Antibody mutations at a charged site on an HD domain-containing protein

How does an antibody hold a surface where glutamates and basic residues lie among leucines, a tryptophan and exposed loop backbone? Covering nonpolar groups is generally favorable, but charged and polar groups that lose their water need new partners. This is the problem posed by a site on our target, an HD domain-containing protein from Chloroflexota.

The target sequence, possibly one domain of the protein: MLSEAEFALFLRFDRGERWHSYRVMRTLQEAGHGRLELLKAALLHDVGKTQSPLSVWDRSLIVVVKKLLPGKTAVWGNHTQPGWKRPFVVKAQHPEWGAQLAAAAGSSDLVVNLIRRHQDNLTAEDTSEEDELLHLLQWADDKN

The starting antibody Fv: VH: EVTLKESGPALVKPTQTLTLTCTFSGFSLSRWTMEAGWIRQPPGKALEWLANIVVNDGKYYNPSLKNRLTISKDTSKNQVVLTMTNMDPVDTATYYCARAWFLAIAVWGQGTMVTVSS VL: DIQMTQSPSSLSASVGDRVTITCLASEDVDNDLAWYQQKPGKAPKLLIYAADKLASGVPSRFSGSGSGTDYTLTISSLQPEDFATYYCQQYDKVPRTFGGGTKVEIK

The two are predicted to dock like this:
């Protein structure tokens, strides 16, 4: 199913993220939507998060910033919790980070686009075949 | 624009097998996101889902009717076919062909009334 | 099977009225819920999918809300063409099941 390079990306997930991504793929399969590129996107859609793991980085970054930049946190307008902003940065940017990782691993353009766009706001007016696959990916993700 | 047209007999005798055909216009059954199905509505009663078929030939049936239903597609004719065995007067209903979109039923055919009586 | 209970089964309203129809699922359907409008002798028409998303071409006076087991269709200002029967449907689990319908009649 996945190439060796794509499987190496999948293995970067911790156990919880691998299980989640697997359940998203299974949800699509059990609904009868087994297009290969969709299933690959389901397995890899969150892989961009592996570049900035929240639980480890949140604790480490908080400690580091408090020790290295105590004066800068006061200067940055009461941003005394710099770690709290990082989860929002990861959420907003991991689709692009994951798309770049998948492209480097040799994934098809459709797989890369589904990963890049997996958090887009879609409506009933978005009716291309890629848009429809993206709706299915979002539906399956929401169920898990 | 996507349209669906049902065809088949208006009258069927008890125990006979019903075959209904749905012809799609404006939508290809080869599309990656294809999902089509059948729903029925007895006169004055609620809608009842019967079966769906998806692009990878996955077939899903209402469990209460599973032994009586067969759904298939003919991509070359752009048609979906429903077969229902051992018809009974309680099966009298309007039968609708449907195209699903994001698992909801986006496009319905006009429906065909099937009466089951001796 | 997930049972879908609609209420009321019928209602009478005047043009311009705000109309609310409820749909109660016997278990959580995770926003996999659609609303359909059906006029006599006609096929149903999709109004709402995913609990709150408007289908293409549906007027903005229609809206959906709810989560879990409790879902609502609202028509903010009833129009003459809105007198019909409305059905909810869950598509979370097989078999996909419909509510019993709500008939909206002219007062």
């Amino acid at each position: 199913m996945l190439s060796e390079a794509e499987f190496a990306l999948f293995l970067r997930f911790d156990r919880g993220e691998r299980w989640h991504s697997y359940r998203v793929m299974r949800t699509l399969q059990e609904a009868g939507h087994g297009r290969l590129e969709l299933l690959k996107a389901a397995l890899l859609h969150d892989v961009g998060k592996t570049q900035s793991p929240l639980s480890v980085w949140d604790r480490s970054l908080i400690v580091v910033v408090k020790k290295l930049l105590p004066g800068k946190t006061a200067v940055w307008g009461n941003h005394t919790q710099p770690g709290w902003k990082r989860p929002f940065v990861v959420k907003a940017q991991h689709p692009e980070w994951g798309a770049q990782l998948a492209a480097a691993a040799g994934s098809s353009d459709l797989v890369v686009n589904l990963i890049r766009r997996h958090q887009d706001n879609l409506t009933a007016e978005d009716t291309s075949e890629e848009d429809e696959l993206l709706h299915l990916l979002q539906w399956a993700d929401d169920k898990n | 624009e996507v349209t669906l047209k049902e065809s088949g007999p208006a009258l069927v005798k008890p125990t006979q097998t019903l075959t209904l055909t749905c012809t799609f216009s404006g939508f290809s059954l080869s599309r990656w996101t294809m999902e089509a199905g059948w729903i029925r509505q007895p006169p004055g009663k609620a809608l009842e889902w019967l079966a769906n078929i998806v692009v990878n030939d996955g077939k899903y049936y209402n469990p209460s009717l599973k032994n009586r239903l067969t759904i298939s597609k003919d991509t070359s004719k752009n048609q979906v076919v429903l077969t229902m065995t051992n018809m009974d007067p309680v099966d009298t209903a309007t039968y609708y062909c449907a195209r699903a979109w994001f698992l909801a039923i986006a496009v319905w055919g006009q429906g065909t009334m099937v009466t089951v009586s001796s | 099977d997930i049972q879908m209970t609609q209420s009321p089964s019928s209602l009478s309203a005047s043009v311009g009225d705000r109309v609310t129809i409820t749909c109660l699922a016997s278990e959580d359907v995770d926003n996999d819920l659609a609303w359909y409008q059906q006029k006599p002798g006609k096929a149903p028409k999709l109004l709402i999918y995913a609990a709150d998303k408007l289908a293409s071409g549906v007027p903005s006076r229609f809206s959906g809300s709810g989560s879990g087991t409790d879902y609502t269709l609202t028509i903010s200002s009833l129009q003459p063409e809105d007198f019909a029967t409305y059905y909810c449907q869950q598509y979370d689990k097989v078999p996909r099941t419909f509510g019993g319908g709500t008939k909206v009649e002219i007062k």

None of these antibodies has been made or assayed, and every structure and effect on binding is a prediction. HC and LC mark the antibody's heavy and light chains, and numbering runs sequentially along each chain. Every design builds on the current lead, the best so far, which at first is the starting Fv.

Q: What happens with HC R31L, HC N56D and LC D92K?

A: The design underperforms badly in silico. In the lead, HC R31 forms a salt bridge with target E132, LC D92 forms one with target K143, and HC N56 grazes a target loop. The variant cannot be placed reliably, but removing one complementary charge and reversing another is a plausible cause.

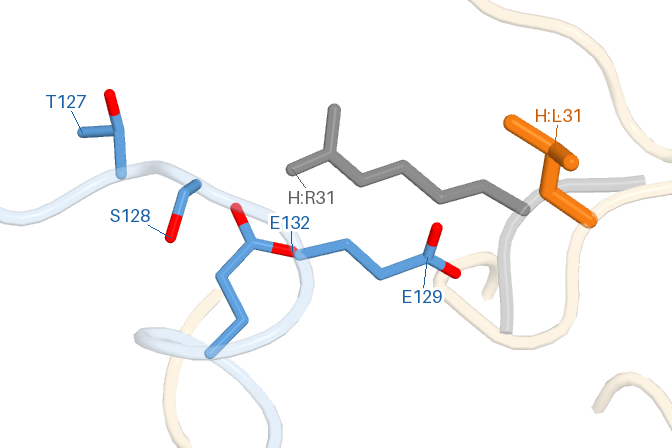
HC R31L laid onto the earlier design's pose near target T127, E129 and E132, with the old side chain gray, the new one orange and target residues blue. In every panel, a dashed line is a polar contact in that particular model; the discussion ignores those that don't recur across predictions.

Q: How do HC W32Y, HC F102Y and LC D30W fare?

A: They give a much poorer predicted binder. The lead rests HC W32 against target R35 and HC F102 against target E132 and H135, while LC D30 pairs with target K143. Tryptophan cannot supply that charge, though with the new binding geometry uncertain, no single mutation can be blamed.

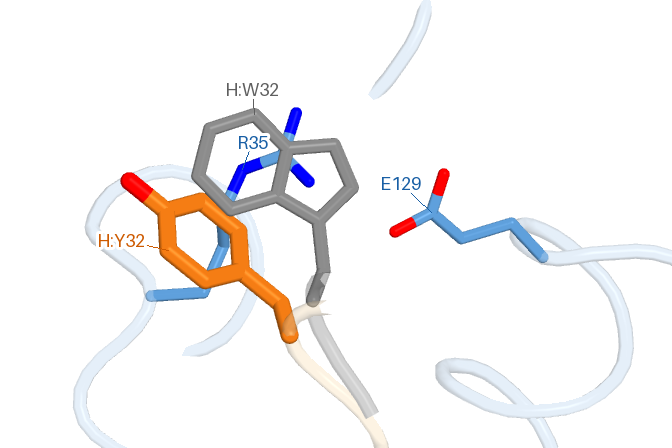
HC W32Y beside target R35 and E129.

Q: What does HC Y60F do alone?

A: The modelled interface improves, and this design becomes the current lead. Tyrosine at this CDR-H2 position hydrogen-bonds to the backbone of target E30 and G32, whereas phenylalanine lies against target A31. Elsewhere, HC W32 gains packing with target L110 and L133, and HC T33 with target L136. Losing the hydroxyl may let the antibody settle onto these leucines.

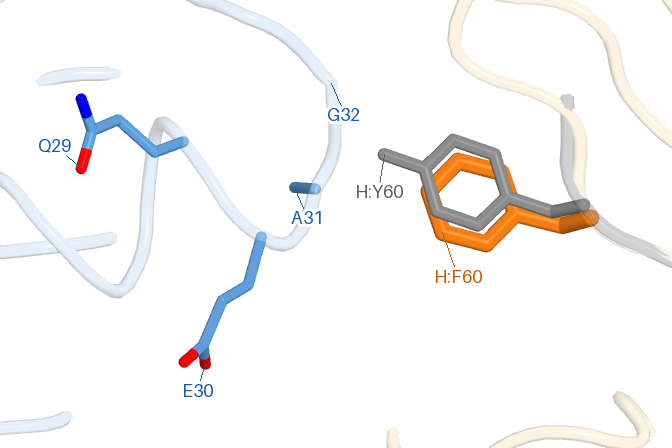
HC Y60F with target Q29, E30, A31 and G32.

Q: What follows from HC T33W?

A: It is expected to reduce affinity sharply. The CDR-H1 threonine hydrogen-bonds to target E132 and fits against target L133 and L136. No dependable pose emerges with tryptophan, which lacks the hydroxyl and is probably too large for the space.

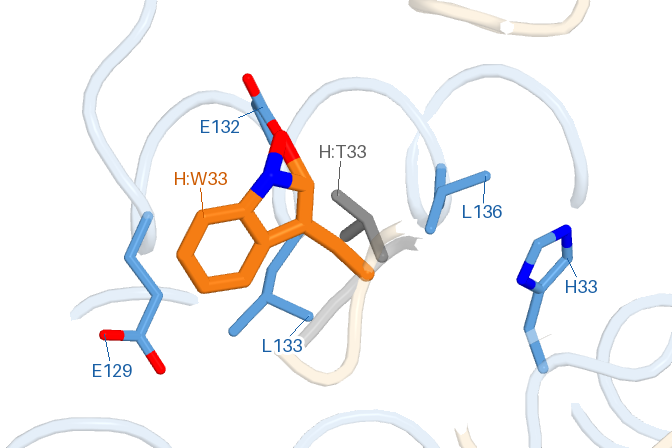
HC T33W among target H33, E132, L133 and L136.

Q: How does HC R31H compare with the lead?

A: This design is far less likely to bind, by the model. Besides pairing with target E132, the CDR-H1 arginine lies along target E129 and hydrogen-bonds to the backbone of target T127. Histidine's contacts are unresolved, but it is shorter and mostly neutral. Like the earlier leucine, it may lack the necessary reach and charge.

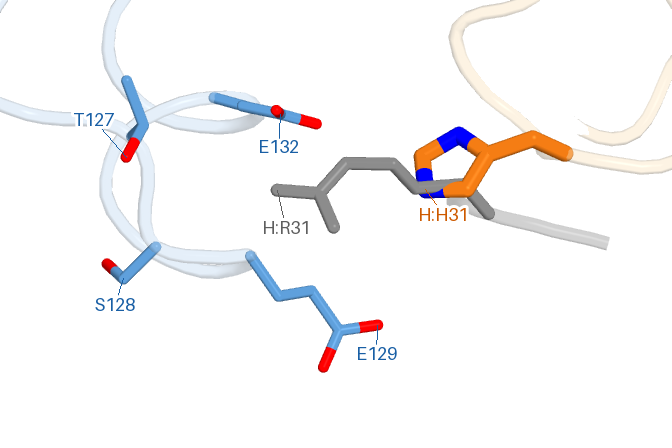
HC R31H near target T127, S128, E129 and E132.

Q: What about HC R99F, LC D30Q and LC S56N?

A: The modelled interface deteriorates severely, leaving no trustworthy pose. In the lead, HC R99 pairs with target E132, LC D30 pairs with target K143, and LC S56 hydrogen-bonds to target E125. Neither phenylalanine nor glutamine can form a salt bridge, which may explain the decline.

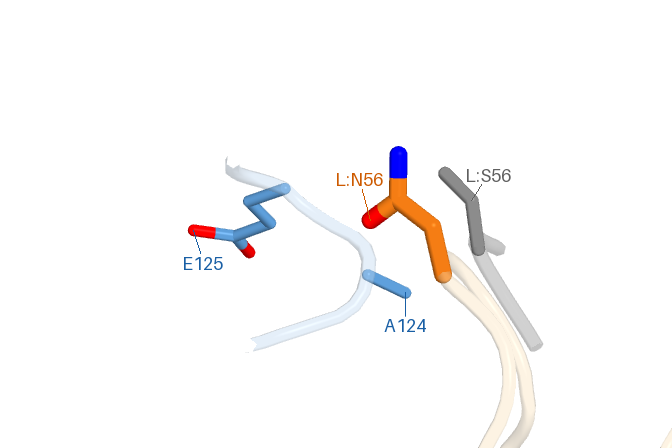
LC S56N next to target A124 and E125.

Q: What is the effect of HC W32Y, HC W101L and HC F102G?

A: Predicted binding is much poorer. The lead's HC W32 spans target R35, L110, E129 and L133, while the two CDR-H3 rings together cover target A124, E132, H135, L136 and W139. Every replacement is smaller, so cumulative loss of packing is plausible, although the model cannot position this variant with confidence.

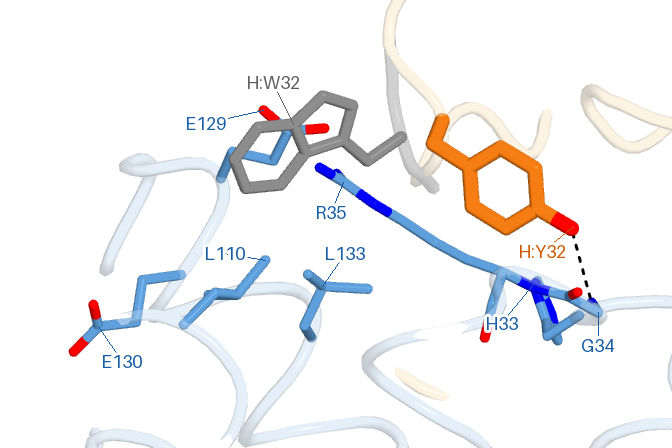
HC W32Y amid target R35, L110, E129 and L133.

Q: How does a design with HC W32K, HC W101F and LC A55Y perform?

A: It underperforms the lead in silico. HC K32 still meets target R35 and E129 but misses target L110 and L133. HC F101 keeps target A124 and H135 but loses the packing and hydrogen bond with target E132. LC Y55 packs against target A124, apparently too little to compensate.

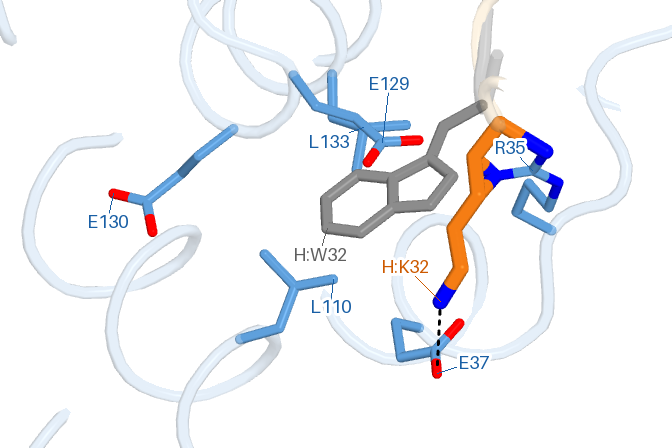
HC W32K with target R35, L110, E129 and L133.

Q: What comes of HC V55I, HC F102Y and LC S56I?

A: The set is expected to reduce affinity greatly. HC V55 only brushes target G32, and isoleucine finds no lasting contact. HC Y102 hydrogen-bonds to target H135 but leaves target L136 and W139. LC I56 trades serine's hydrogen bond to target E125 for packing against target A124. The altered polar contacts may be costly, but their effects cannot be separated.

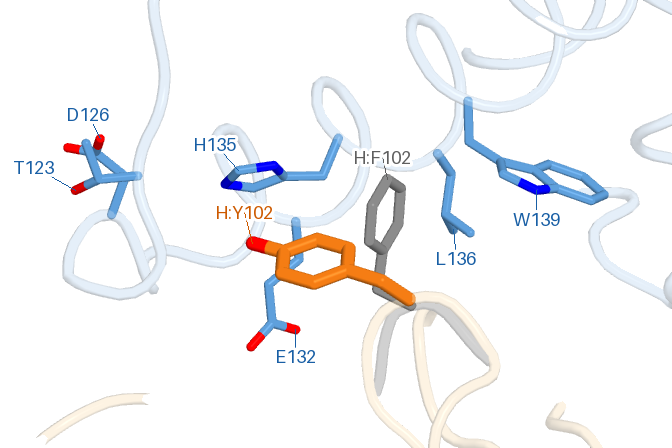
HC F102Y near target E132, H135, L136 and W139.

Q: What happens with HC N56S, HC A100I and LC A55Y?

A: The design is a better predicted binder, and all three mutations carry forward. LC Y55, in CDR-L2, rests on target A124, which alanine hardly reaches. HC S56 gives up asparagine's hydrogen bond to the backbone of target G34, and HC position 100 has no steady target contact before or after. The added packing may help, but no design isolates it.

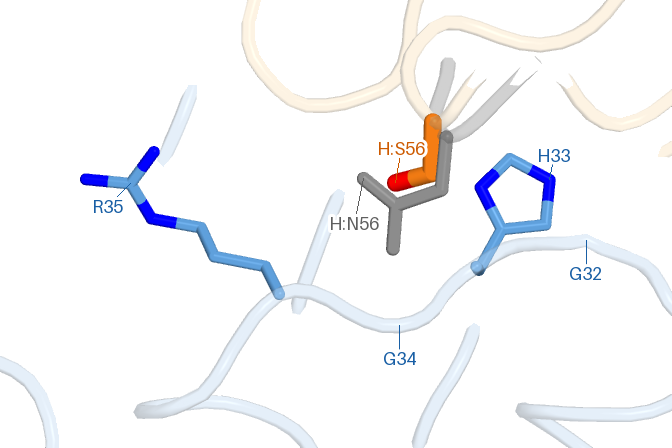
HC N56S beside target G32, H33, G34 and R35.

Q: How do HC W32Y, HC L103P and LC D30S fare?

A: The modelled interface deteriorates markedly. HC Y32 retains target R35 and L133 but loses target L110 and E129. HC P103 scarcely reaches target W139, where leucine packs, and LC S30 cannot keep the salt bridge to target K143. Loosening several parts of the site at once probably accounts for the drop.

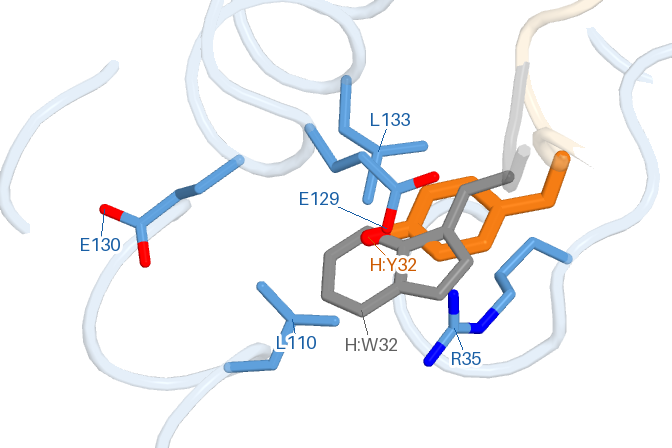
HC W32Y with target R35, L110, E129 and L133.

Q: What does HC W101K do alone?

A: Predicted binding is essentially unchanged, and the lead stays. Tryptophan packs against target A124, E132 and H135, whereas lysine only skims the surface. HC F102 also shifts from target L136 and W139 to target A124. The contacts do not explain why so much lost packing costs so little.

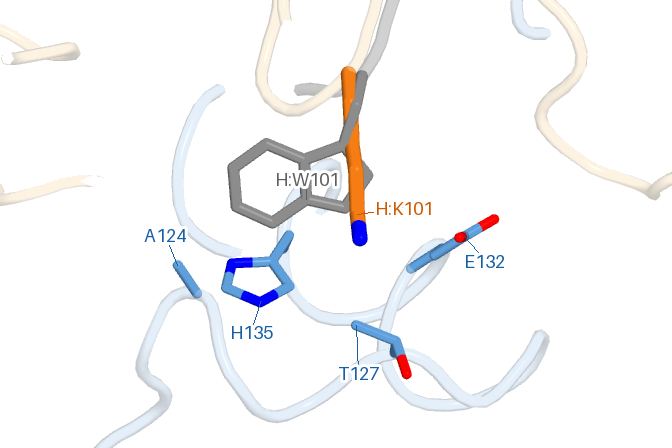
HC W101K among target A124, T127, E132 and H135.

Q: What about HC W32P, HC W101F and LC D30S?

A: By the model, this design is much less likely to bind. HC P32 loses target L110 and L133 and the backbone hydrogen bond to target E129. HC F101 loses target A124, and LC S30 forfeits the salt bridge to target K143. Since HC position 101 tolerates lysine, the other two mutations are likelier causes.

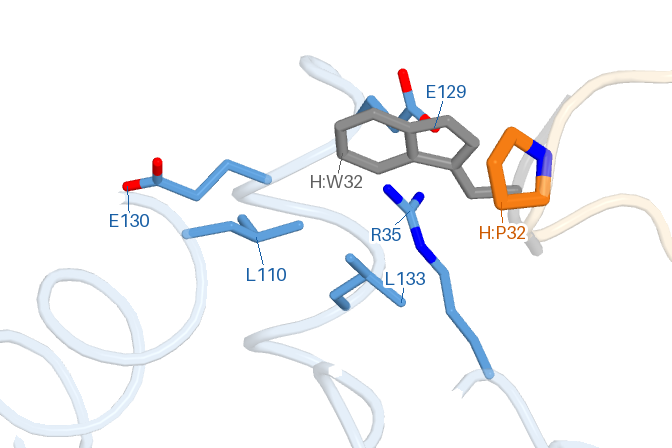
HC W32P near target R35, L110, E129 and L133.

Q: What follows from HC S56N, HC F102V and LC D92S?

A: The design outperforms the lead in silico and replaces it. The restored HC N56 packs against target G34, which serine only grazes. HC V102 keeps target H135 but not target L136 or W139. LC S92 loses the salt bridge to target K143, while LC D30 gains a backbone hydrogen bond with that lysine. These mixed changes do not clearly explain the gain.

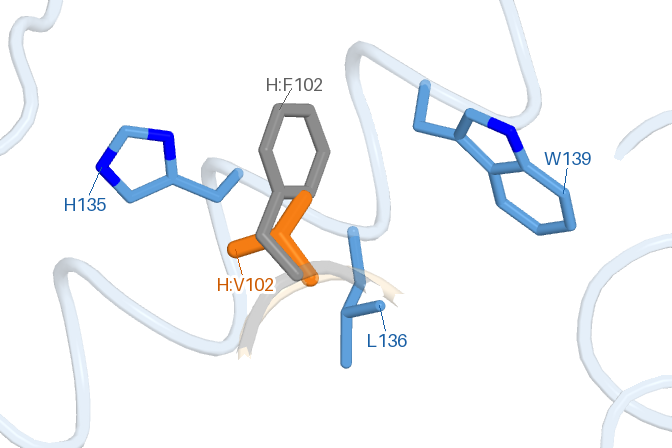
HC F102V beside target H135, L136 and W139.

This last design is the best overall and a far better predicted binder than the start. It carries HC Y60F, HC A100I, HC F102V, LC A55Y and LC D92S.

Its sequence: VH: EVTLKESGPALVKPTQTLTLTCTFSGFSLSRWTMEAGWIRQPPGKALEWLANIVVNDGKFYNPSLKNRLTISKDTSKNQVVLTMTNMDPVDTATYYCARIWVLAIAVWGQGTMVTVSS VL: DIQMTQSPSSLSASVGDRVTITCLASEDVDNDLAWYQQKPGKAPKLLIYAADKLYSGVPSRFSGSGSGTDYTLTISSLQPEDFATYYCQQYSKVPRTFGGGTKVEIK

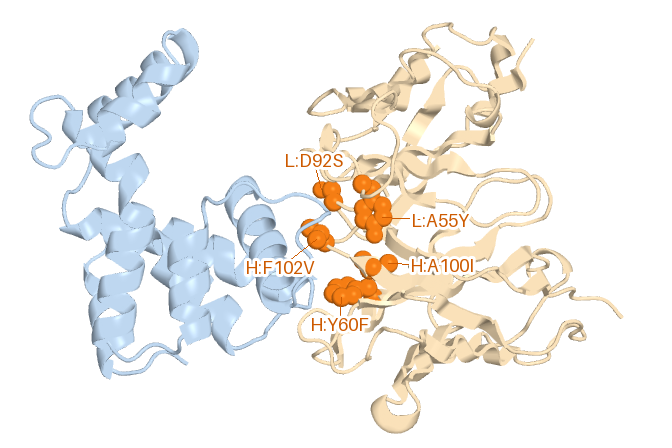
The whole final complex, with the target pale blue, the antibody pale orange and side chains that differ from the start as orange spheres.

The predictions favor complementary charges around a nonpolar patch. Target E132 is met by arginines at HC 31 and 99 and a small hydroxyl side chain at HC 33, and target K143 by aspartates at LC 30 and 32. Tryptophan at HC 32 covers target L110 and L133, leucine at HC 103 meets target W139, and phenylalanine is preferred to tyrosine at HC 60. Tyrosines at LC 49 and 55 rest on target A124, and LC S56 hydrogen-bonds to target E125. Single mutations support the choices at HC 31, 33 and 60; the rest are inferred from combinations or contacts.

There is room for lysine at HC 101 and, at least in combination, valine at HC 102 and serine at LC 92. The predictions argue against adding tryptophan's bulk at HC 33, shrinking HC W32, or removing the charge of HC R31, HC R99 or LC D30.